The binder covers a patch of strands and adjoining loops on the RodZ-like C-terminal domain-containing protein of Rhodospirillaceae, including the loop that begins the target chain. This surface mixes small hydrophobic side chains with charged ones.

Target sequence: MLAAQGEARVVLRATSDSWILLRRNGALVVRRLLRKGDVYAVPDAEGLTLSVNESGGVEVYVDGRRASGGGGRNGIHLDPNRLKSGH

The binder is a nanobody with the starting sequence: QVQLVESGGGLAKPGGSLRLSCVATGTVDNILFMGWYRQAPGKDRELVAEIASDGSTLYADSVKGRFTISRDDAKNAVYLQMSDLKSEDTAVYYCNIIIYQPIGGRRYLYIYWGQGTRVTVSS

All structures and binding effects here come from computation, and none has been measured in a laboratory. Numbering is sequential along each chain. Every replacement is in the binder, and each candidate is compared with the parent sequence, the best design up to that point.

Q: Binder Leu58, in CDR2, rests against target Arg13, Thr15 and Lys36. What happens to binding with tyrosine in place of Leu58?

A: Predicted binding drops sharply, and the leucine stays. No reliable bound arrangement emerges, perhaps because the ring is too bulky for this site.

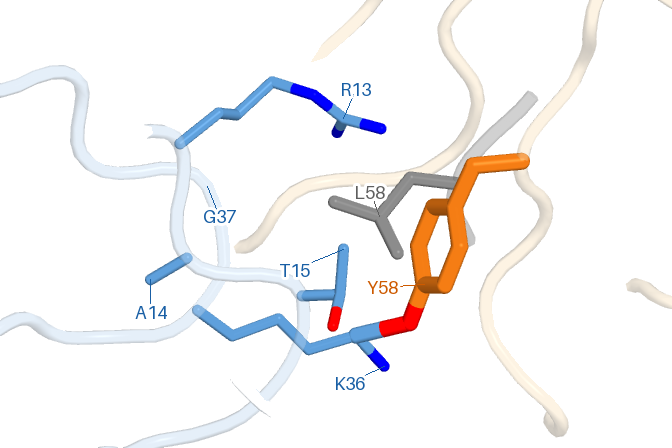
Tyrosine (orange) in place of Leu58 (gray), with target Arg13, Thr15 and Lys36 (blue). Throughout, dashed lines are the polar contacts of just the one model drawn; the text follows the consensus of the predictions, so the two can differ.

Q: Binder Arg106, in CDR3, forms a salt bridge with target Glu7. Suppose tyrosine were present in place of Arg106. Would the nanobody be a poorer binder?

A: Yes, a much poorer one in the prediction, so it is dropped. The complex becomes uncertain, and losing the positive charge opposite Glu7 is a plausible cause.

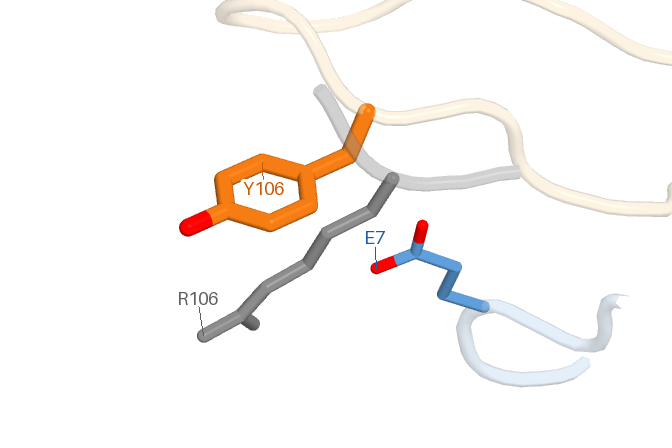
Tyrosine in place of Arg106, with target Glu7.

Q: Binder Arg107 bonds to the backbone of target Ala8 and pairs with Asp63. Binder Leu109 bonds to the backbone of target Gln5 and Gly6 and touches Val11. True or false: alanine in place of Arg107 plus valine in place of Leu109 weakens binding.

A: False; computed binding barely shifts, and the parent sequence stands. The Ala8 and Gly6 bonds survive, the salt bridge goes, and valine meets target Ala41. Binder Ser56 gains a hydrogen bond to target Arg13, so gains may offset losses.

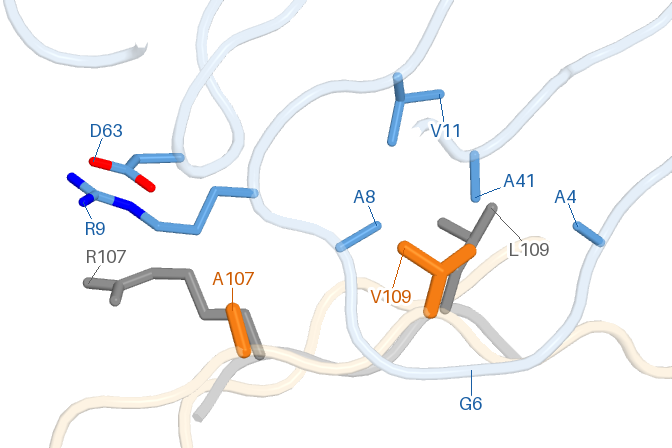
Alanine in place of Arg107 and valine in place of Leu109, with target Gly6, Ala8, Ala41 and Asp63.

Q: Binder Asn30 has no lasting target contact, while Tyr100 hydrogen-bonds to the backbone of target Ala8 and Arg9 and touches Val11, Asp63 and Gly64. Evaluate arginine in place of Asn30 together with phenylalanine in place of Tyr100.

A: The candidate is expected to underperform badly and is discarded. It cannot be placed reliably on the target, and neither replacement can be singled out.

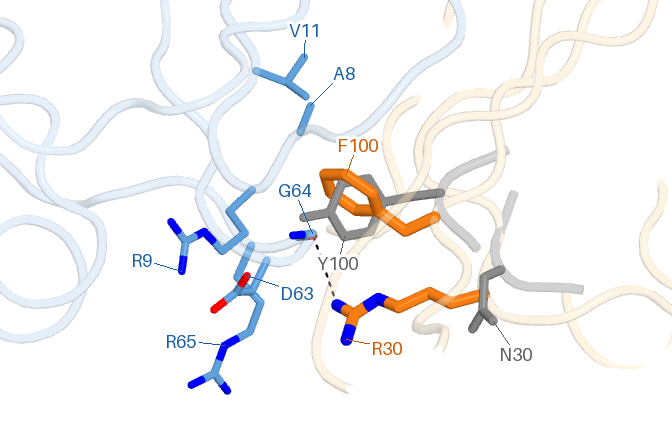
Arginine in place of Asn30 and phenylalanine in place of Tyr100, with target Ala8, Arg9 and Asp63.

Q: Binder Leu109 lies against target Gln5 and Val11, and binder Tyr112 against target Leu2. How does a candidate with valine in place of Leu109 and arginine in place of Tyr112 bind?

A: It is predicted to bind more tightly and becomes the parent sequence. Valine nestles among target Leu2, Val11 and Ala41, while arginine finds no steady partner. Binder Tyr37 and Ser56 gain hydrogen bonds to target Met1 and Arg13, respectively, and binder Tyr100 trades its bonds to the target backbone for one to Asp63. Better hydrophobic fit may contribute, but the credit belongs to the pair.

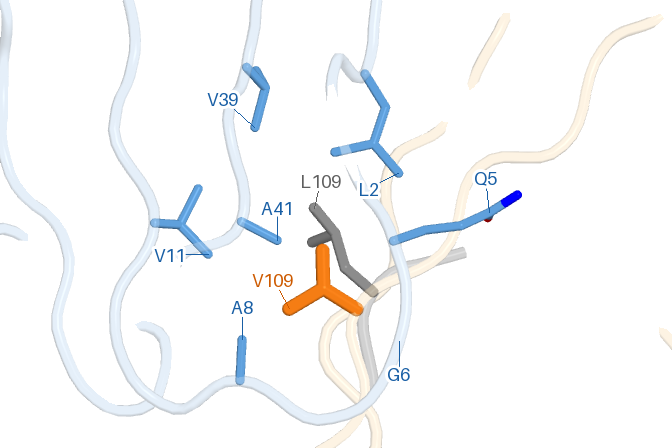
Valine in place of Leu109, with target Leu2, Val11 and Ala41.

Q: Binder Tyr110 only grazes target Leu2 and Gln5. What happens to binding with asparagine in place of Tyr110?

A: Modelled binding decreases, so tyrosine remains. Asparagine brushes Gln5 alone. Such faint contacts explain little, though the ring may help shape CDR3.

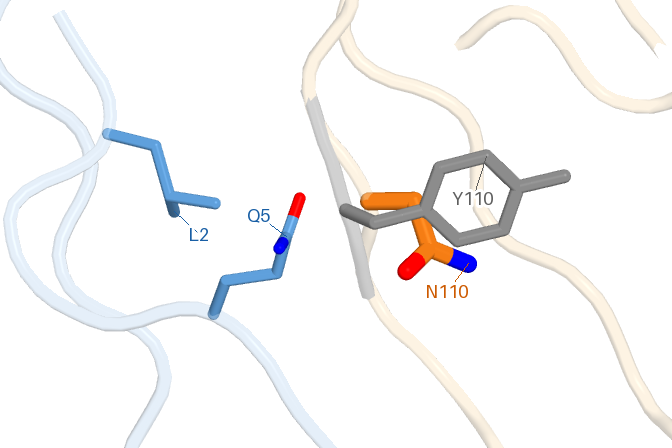
Asparagine in place of Tyr110, with target Leu2 and Gln5.

Q: Binder Tyr108 lies over target Gly6 and Glu7. Suppose aspartate stood in place of Tyr108. Would this be a poorer binder?

A: Yes, far poorer by prediction, and it is set aside. No dependable complex is found. Aspartate removes a broad packing surface and may also repel Glu7.

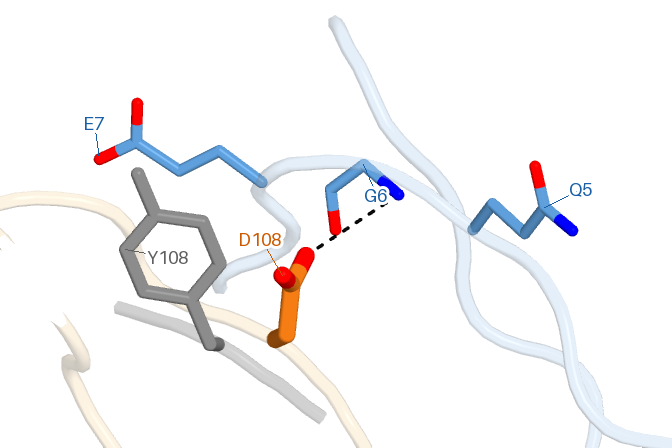
Aspartate in place of Tyr108, with target Gln5, Gly6 and Glu7.

Q: Binder Arg107 now touches target Arg9, besides its backbone bond to Ala8 and salt bridge with Asp63. True or false: alanine in place of Arg107, alone, weakens binding.

A: False; predicted binding strengthens, and the alanine is carried forward. It keeps the Ala8 bond and Arg9 contact. The salt bridge appears dispensable, possibly because it holds a positive charge near target Arg9. This replacement brings no gain in the earlier pairing, where binder Tyr112 is still present, so context seems to matter.

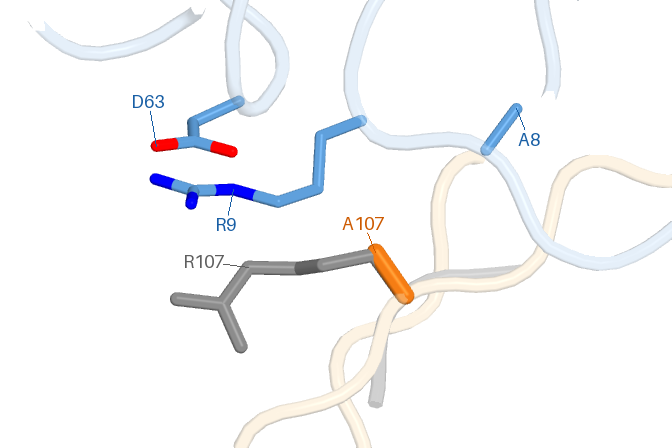
Alanine in place of Arg107, with target Ala8, Arg9 and Asp63.

Q: Binder Thr57 lightly touches target Arg13, and binder Tyr110 skims target Leu2 and Gln5. Evaluate phenylalanine in place of Thr57 combined with valine in place of Tyr110.

A: The candidate is computed to fall far short of the parent sequence and is dropped. Both new side chains make only marginal contact. Binder Ile111 gains contact with target Gln5, but binder Tyr37 and Val109 lose their holds on target Met1 and Val11, respectively. The harm may be indirect and could come from either replacement.

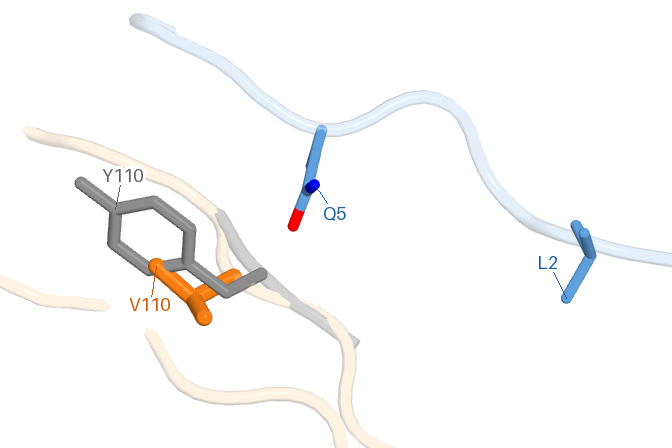
Valine in place of Tyr110, with target Leu2 and Gln5.

Q: Binder Tyr100 sits against target Asp63 and Gly64 and hydrogen-bonds to the aspartate. Describe binding with phenylalanine in place of Tyr100.

A: It is predicted to bind much like the parent sequence, which is retained. The ring keeps both neighbours and also touches target Arg9, so the hydroxyl seems optional. That casts suspicion on arginine at binder position 30 in the earlier pair, although the parent sequence has since changed.

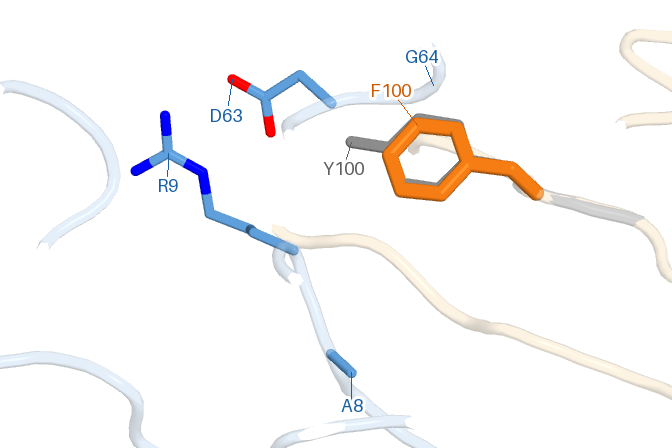
Phenylalanine in place of Tyr100, with target Arg9, Asp63 and Gly64.

Q: Binder Asp54 just reaches target Tyr61 and Arg66, and binder Tyr110 just reaches target Leu2 and Gln5. What happens with proline in place of Asp54 and phenylalanine in place of Tyr110?

A: Computed binding decreases, and neither is kept. Proline makes no lasting contact, and phenylalanine only grazes Gln5. Proline may distort CDR2, or the lost hydroxyl may matter; the contacts do not settle it.

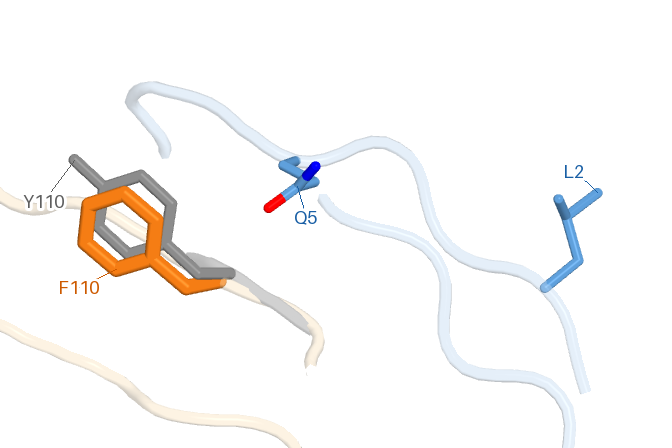
Phenylalanine in place of Tyr110, with target Leu2 and Gln5.

Q: Suppose phenylalanine were present in place of Tyr108, which covers target Gly6 and Glu7. Would the binder be poorer?

A: No, it is predicted to be about as good, and the parent sequence is unchanged. Phenylalanine still leans on Glu7. Taken with the aspartate result, this suggests that the ring matters more than its hydroxyl.

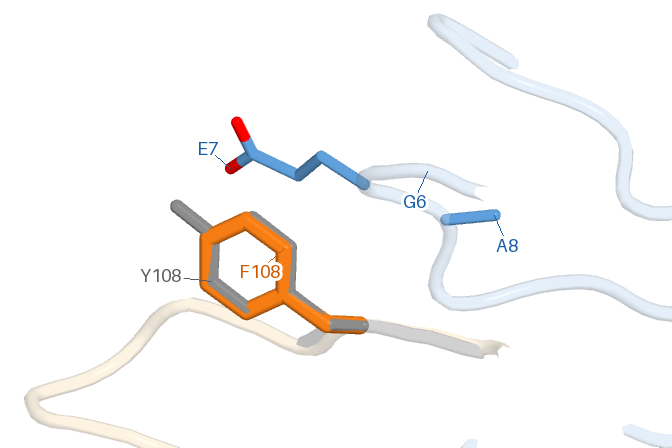
Phenylalanine in place of Tyr108, with target Gly6, Glu7 and Ala8.

Q: Binder Phe33, in CDR1, fits against target Arg13, Val39 and Tyr61, while binder Ile51 hardly reaches Arg13. True or false: tyrosine in place of Phe33 plus methionine in place of Ile51 weakens binding.

A: True, modelled binding is far weaker, and the pair is rejected. No convincing complex emerges. The added hydroxyl might crowd a snug site, or methionine might disturb CDR2.

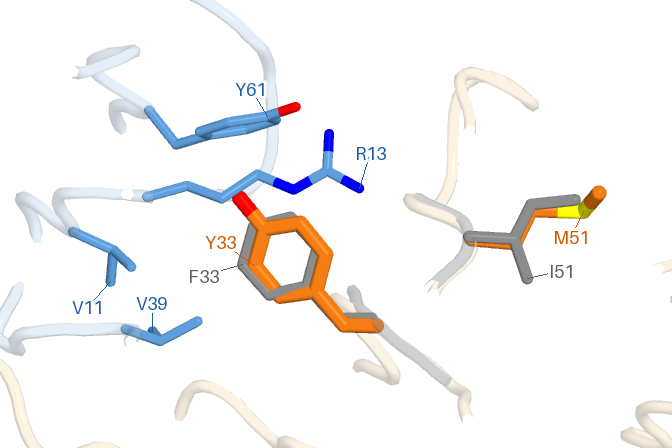
Tyrosine in place of Phe33 and methionine in place of Ile51, laid onto the earlier design's pose, with target Arg13, Val39 and Tyr61.

Q: Evaluate leucine in place of Phe33, whose ring contacts target Arg13, Val39 and Tyr61.

A: It is expected to underperform by a wide margin, so phenylalanine stays. Leucine keeps only Arg13, and contacts elsewhere loosen, including that of binder Val109 with target Ala41. Hydrophobicity alone seems insufficient, and a flat ring is probably needed to span these strands.

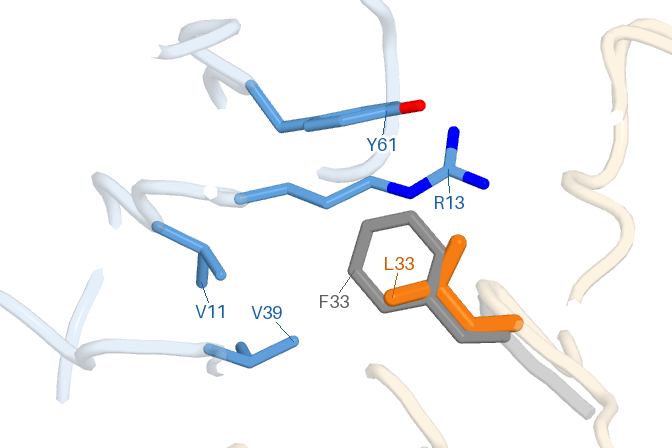
Leucine in place of Phe33, with target Arg13, Val39 and Tyr61.

Q: Binder Val109 sits among target Leu2, Ala8, Val11 and Ala41, with a backbone bond to Gly6. Describe binding with asparagine in place of Val109.

A: Predicted binding is much weaker, and valine is retained. Asparagine hydrogen-bonds to the backbone of Gly6 and Ala8 but gives up the hydrophobic packing. The added polar bonds apparently cannot repay that loss.

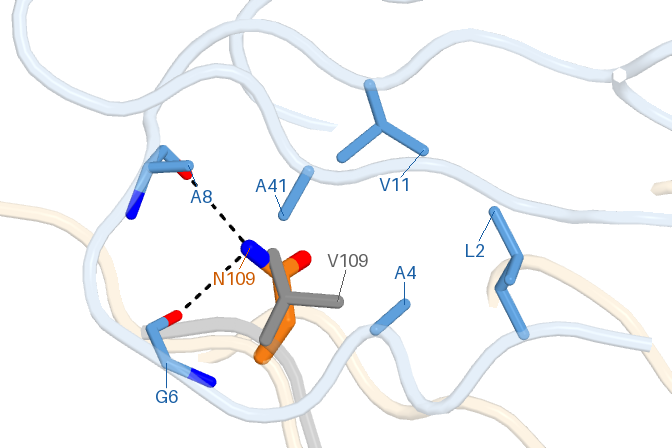
Asparagine in place of Val109, with target Leu2, Gly6, Ala8, Val11 and Ala41.

Q: Binder Ile98 touches target Val39, and binder Tyr100 engages target Asp63 and Gly64. What happens with serine in place of Ile98 and aspartate in place of Tyr100?

A: Computed binding falls steeply, and the candidate is discarded. Its position on the target is uncertain. Lost packing at either site, or repulsion from Asp63, could be responsible.

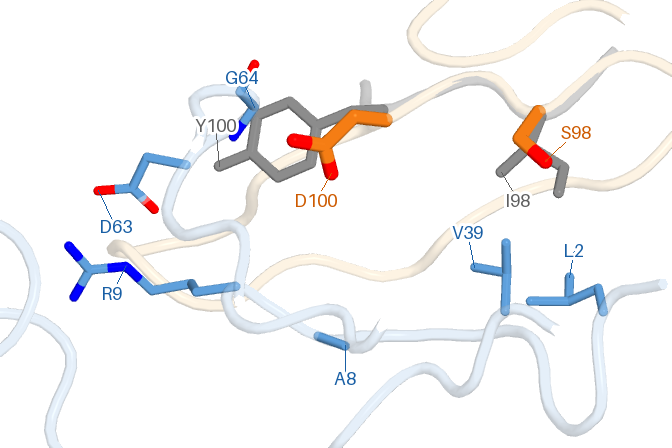
Serine in place of Ile98 and aspartate in place of Tyr100, laid onto the earlier design's pose, with target Val39, Asp63 and Gly64.

Q: Binder Ile111 touches target Leu2, and its backbone hydrogen-bonds to target Gln5. Suppose aspartate stood in place of Ile111. Would the binder be poorer?

A: No, it is predicted to be better and becomes the parent sequence. Aspartate keeps the Leu2 contact without the Gln5 bond, and binder Tyr110 settles against Gln5. Binder Tyr37 and Ala107 lose contacts with target Gly37 and Arg9, respectively. These shifts do not clearly explain the gain.

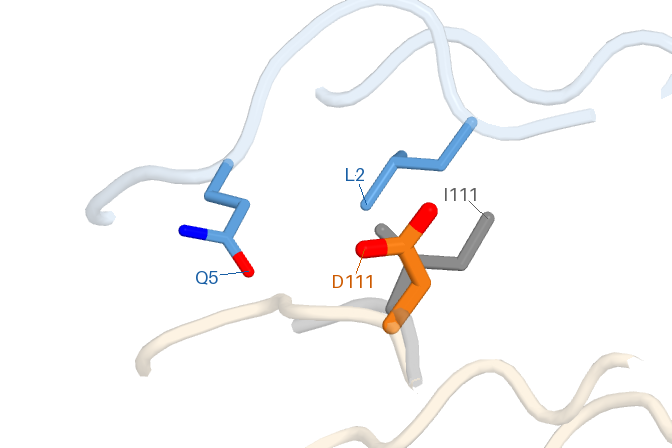
Aspartate in place of Ile111, with target Leu2 and Gln5.

Q: Binder Arg106 still forms its salt bridge with target Glu7. True or false: tyrosine in place of Arg106 weakens this parent sequence.

A: True, predicted binding is again far weaker, and arginine stays. Tyrosine rests against Glu7 without a salt bridge, suggesting that packing cannot substitute for charge.

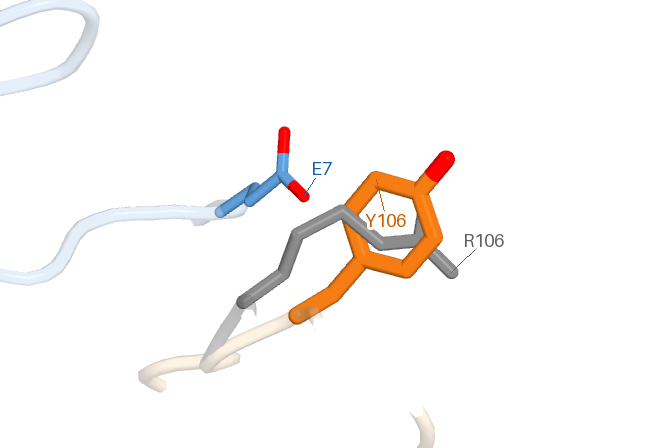
Tyrosine in place of Arg106, with target Glu7.

Q: Evaluate lysine in place of Arg106, the binder's partner for target Glu7.

A: It is expected to roughly match the parent sequence and is not adopted. Lysine only brushes Glu7, so a nearby positive charge may suffice without a steady salt bridge.

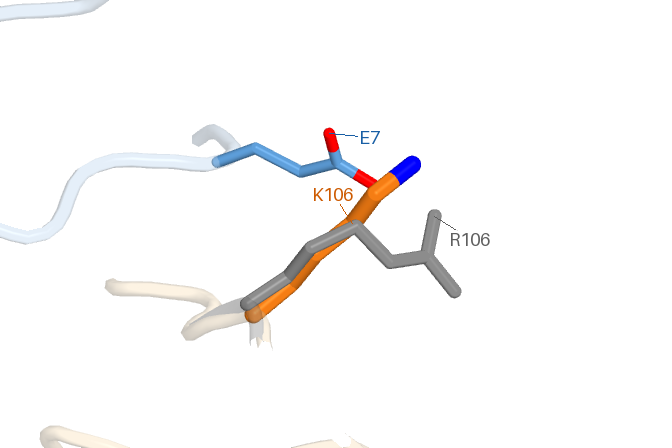
Lysine in place of Arg106, with target Glu7.

The best design has alanine in place of Arg107, valine in place of Leu109, aspartate in place of Ile111 and arginine in place of Tyr112. It is predicted to bind far better than the starting nanobody, with a confidently modelled interface.

Final sequence: QVQLVESGGGLAKPGGSLRLSCVATGTVDNILFMGWYRQAPGKDRELVAEIASDGSTLYADSVKGRFTISRDDAKNAVYLQMSDLKSEDTAVYYCNIIIYQPIGGRAYVYDRWGQGTRVTVSS

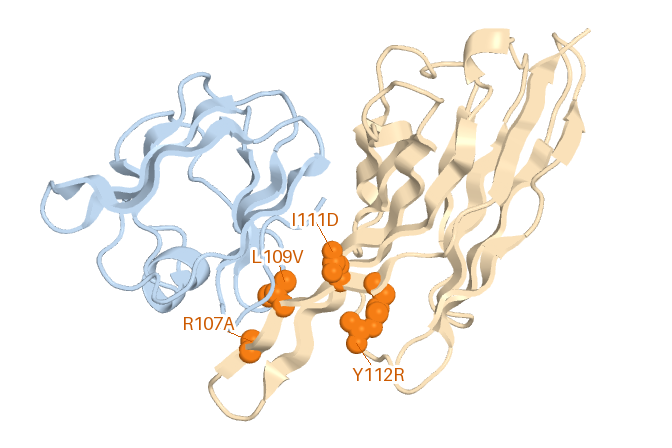
The whole final complex, with the target pale blue, the binder pale orange and the side chains that differ from the start as orange spheres.

The predictions favor a binder whose CDR3 runs along the target's opening loop, with backbone bonds from binder positions 107 and 109 to target Ala8 and Gly6. Alanine suits 107, and a compact hydrophobic side chain at 109 fits among target Leu2, Val11 and Ala41. Binder position 106 calls for a positive charge near target Glu7, while 100 and 108 accept either tyrosine or phenylalanine. Tyrosine is the safest choice at 110. Aspartate is favored at 111 for unclear reasons, and arginine at 112 is supported only alongside Val109.

Over the strands, the predictions favor keeping binder Phe33 against target Arg13, Val39 and Tyr61, with binder Leu58 and probably Ile98 supplying further packing. Salt bridges from binder Glu50 to target Arg13 and from binder Asp61 to target Lys36 persist but are untested. The replacements to avoid are tyrosine at 58 or 106, leucine at 33, aspartate at 108 and asparagine at 109 or 110.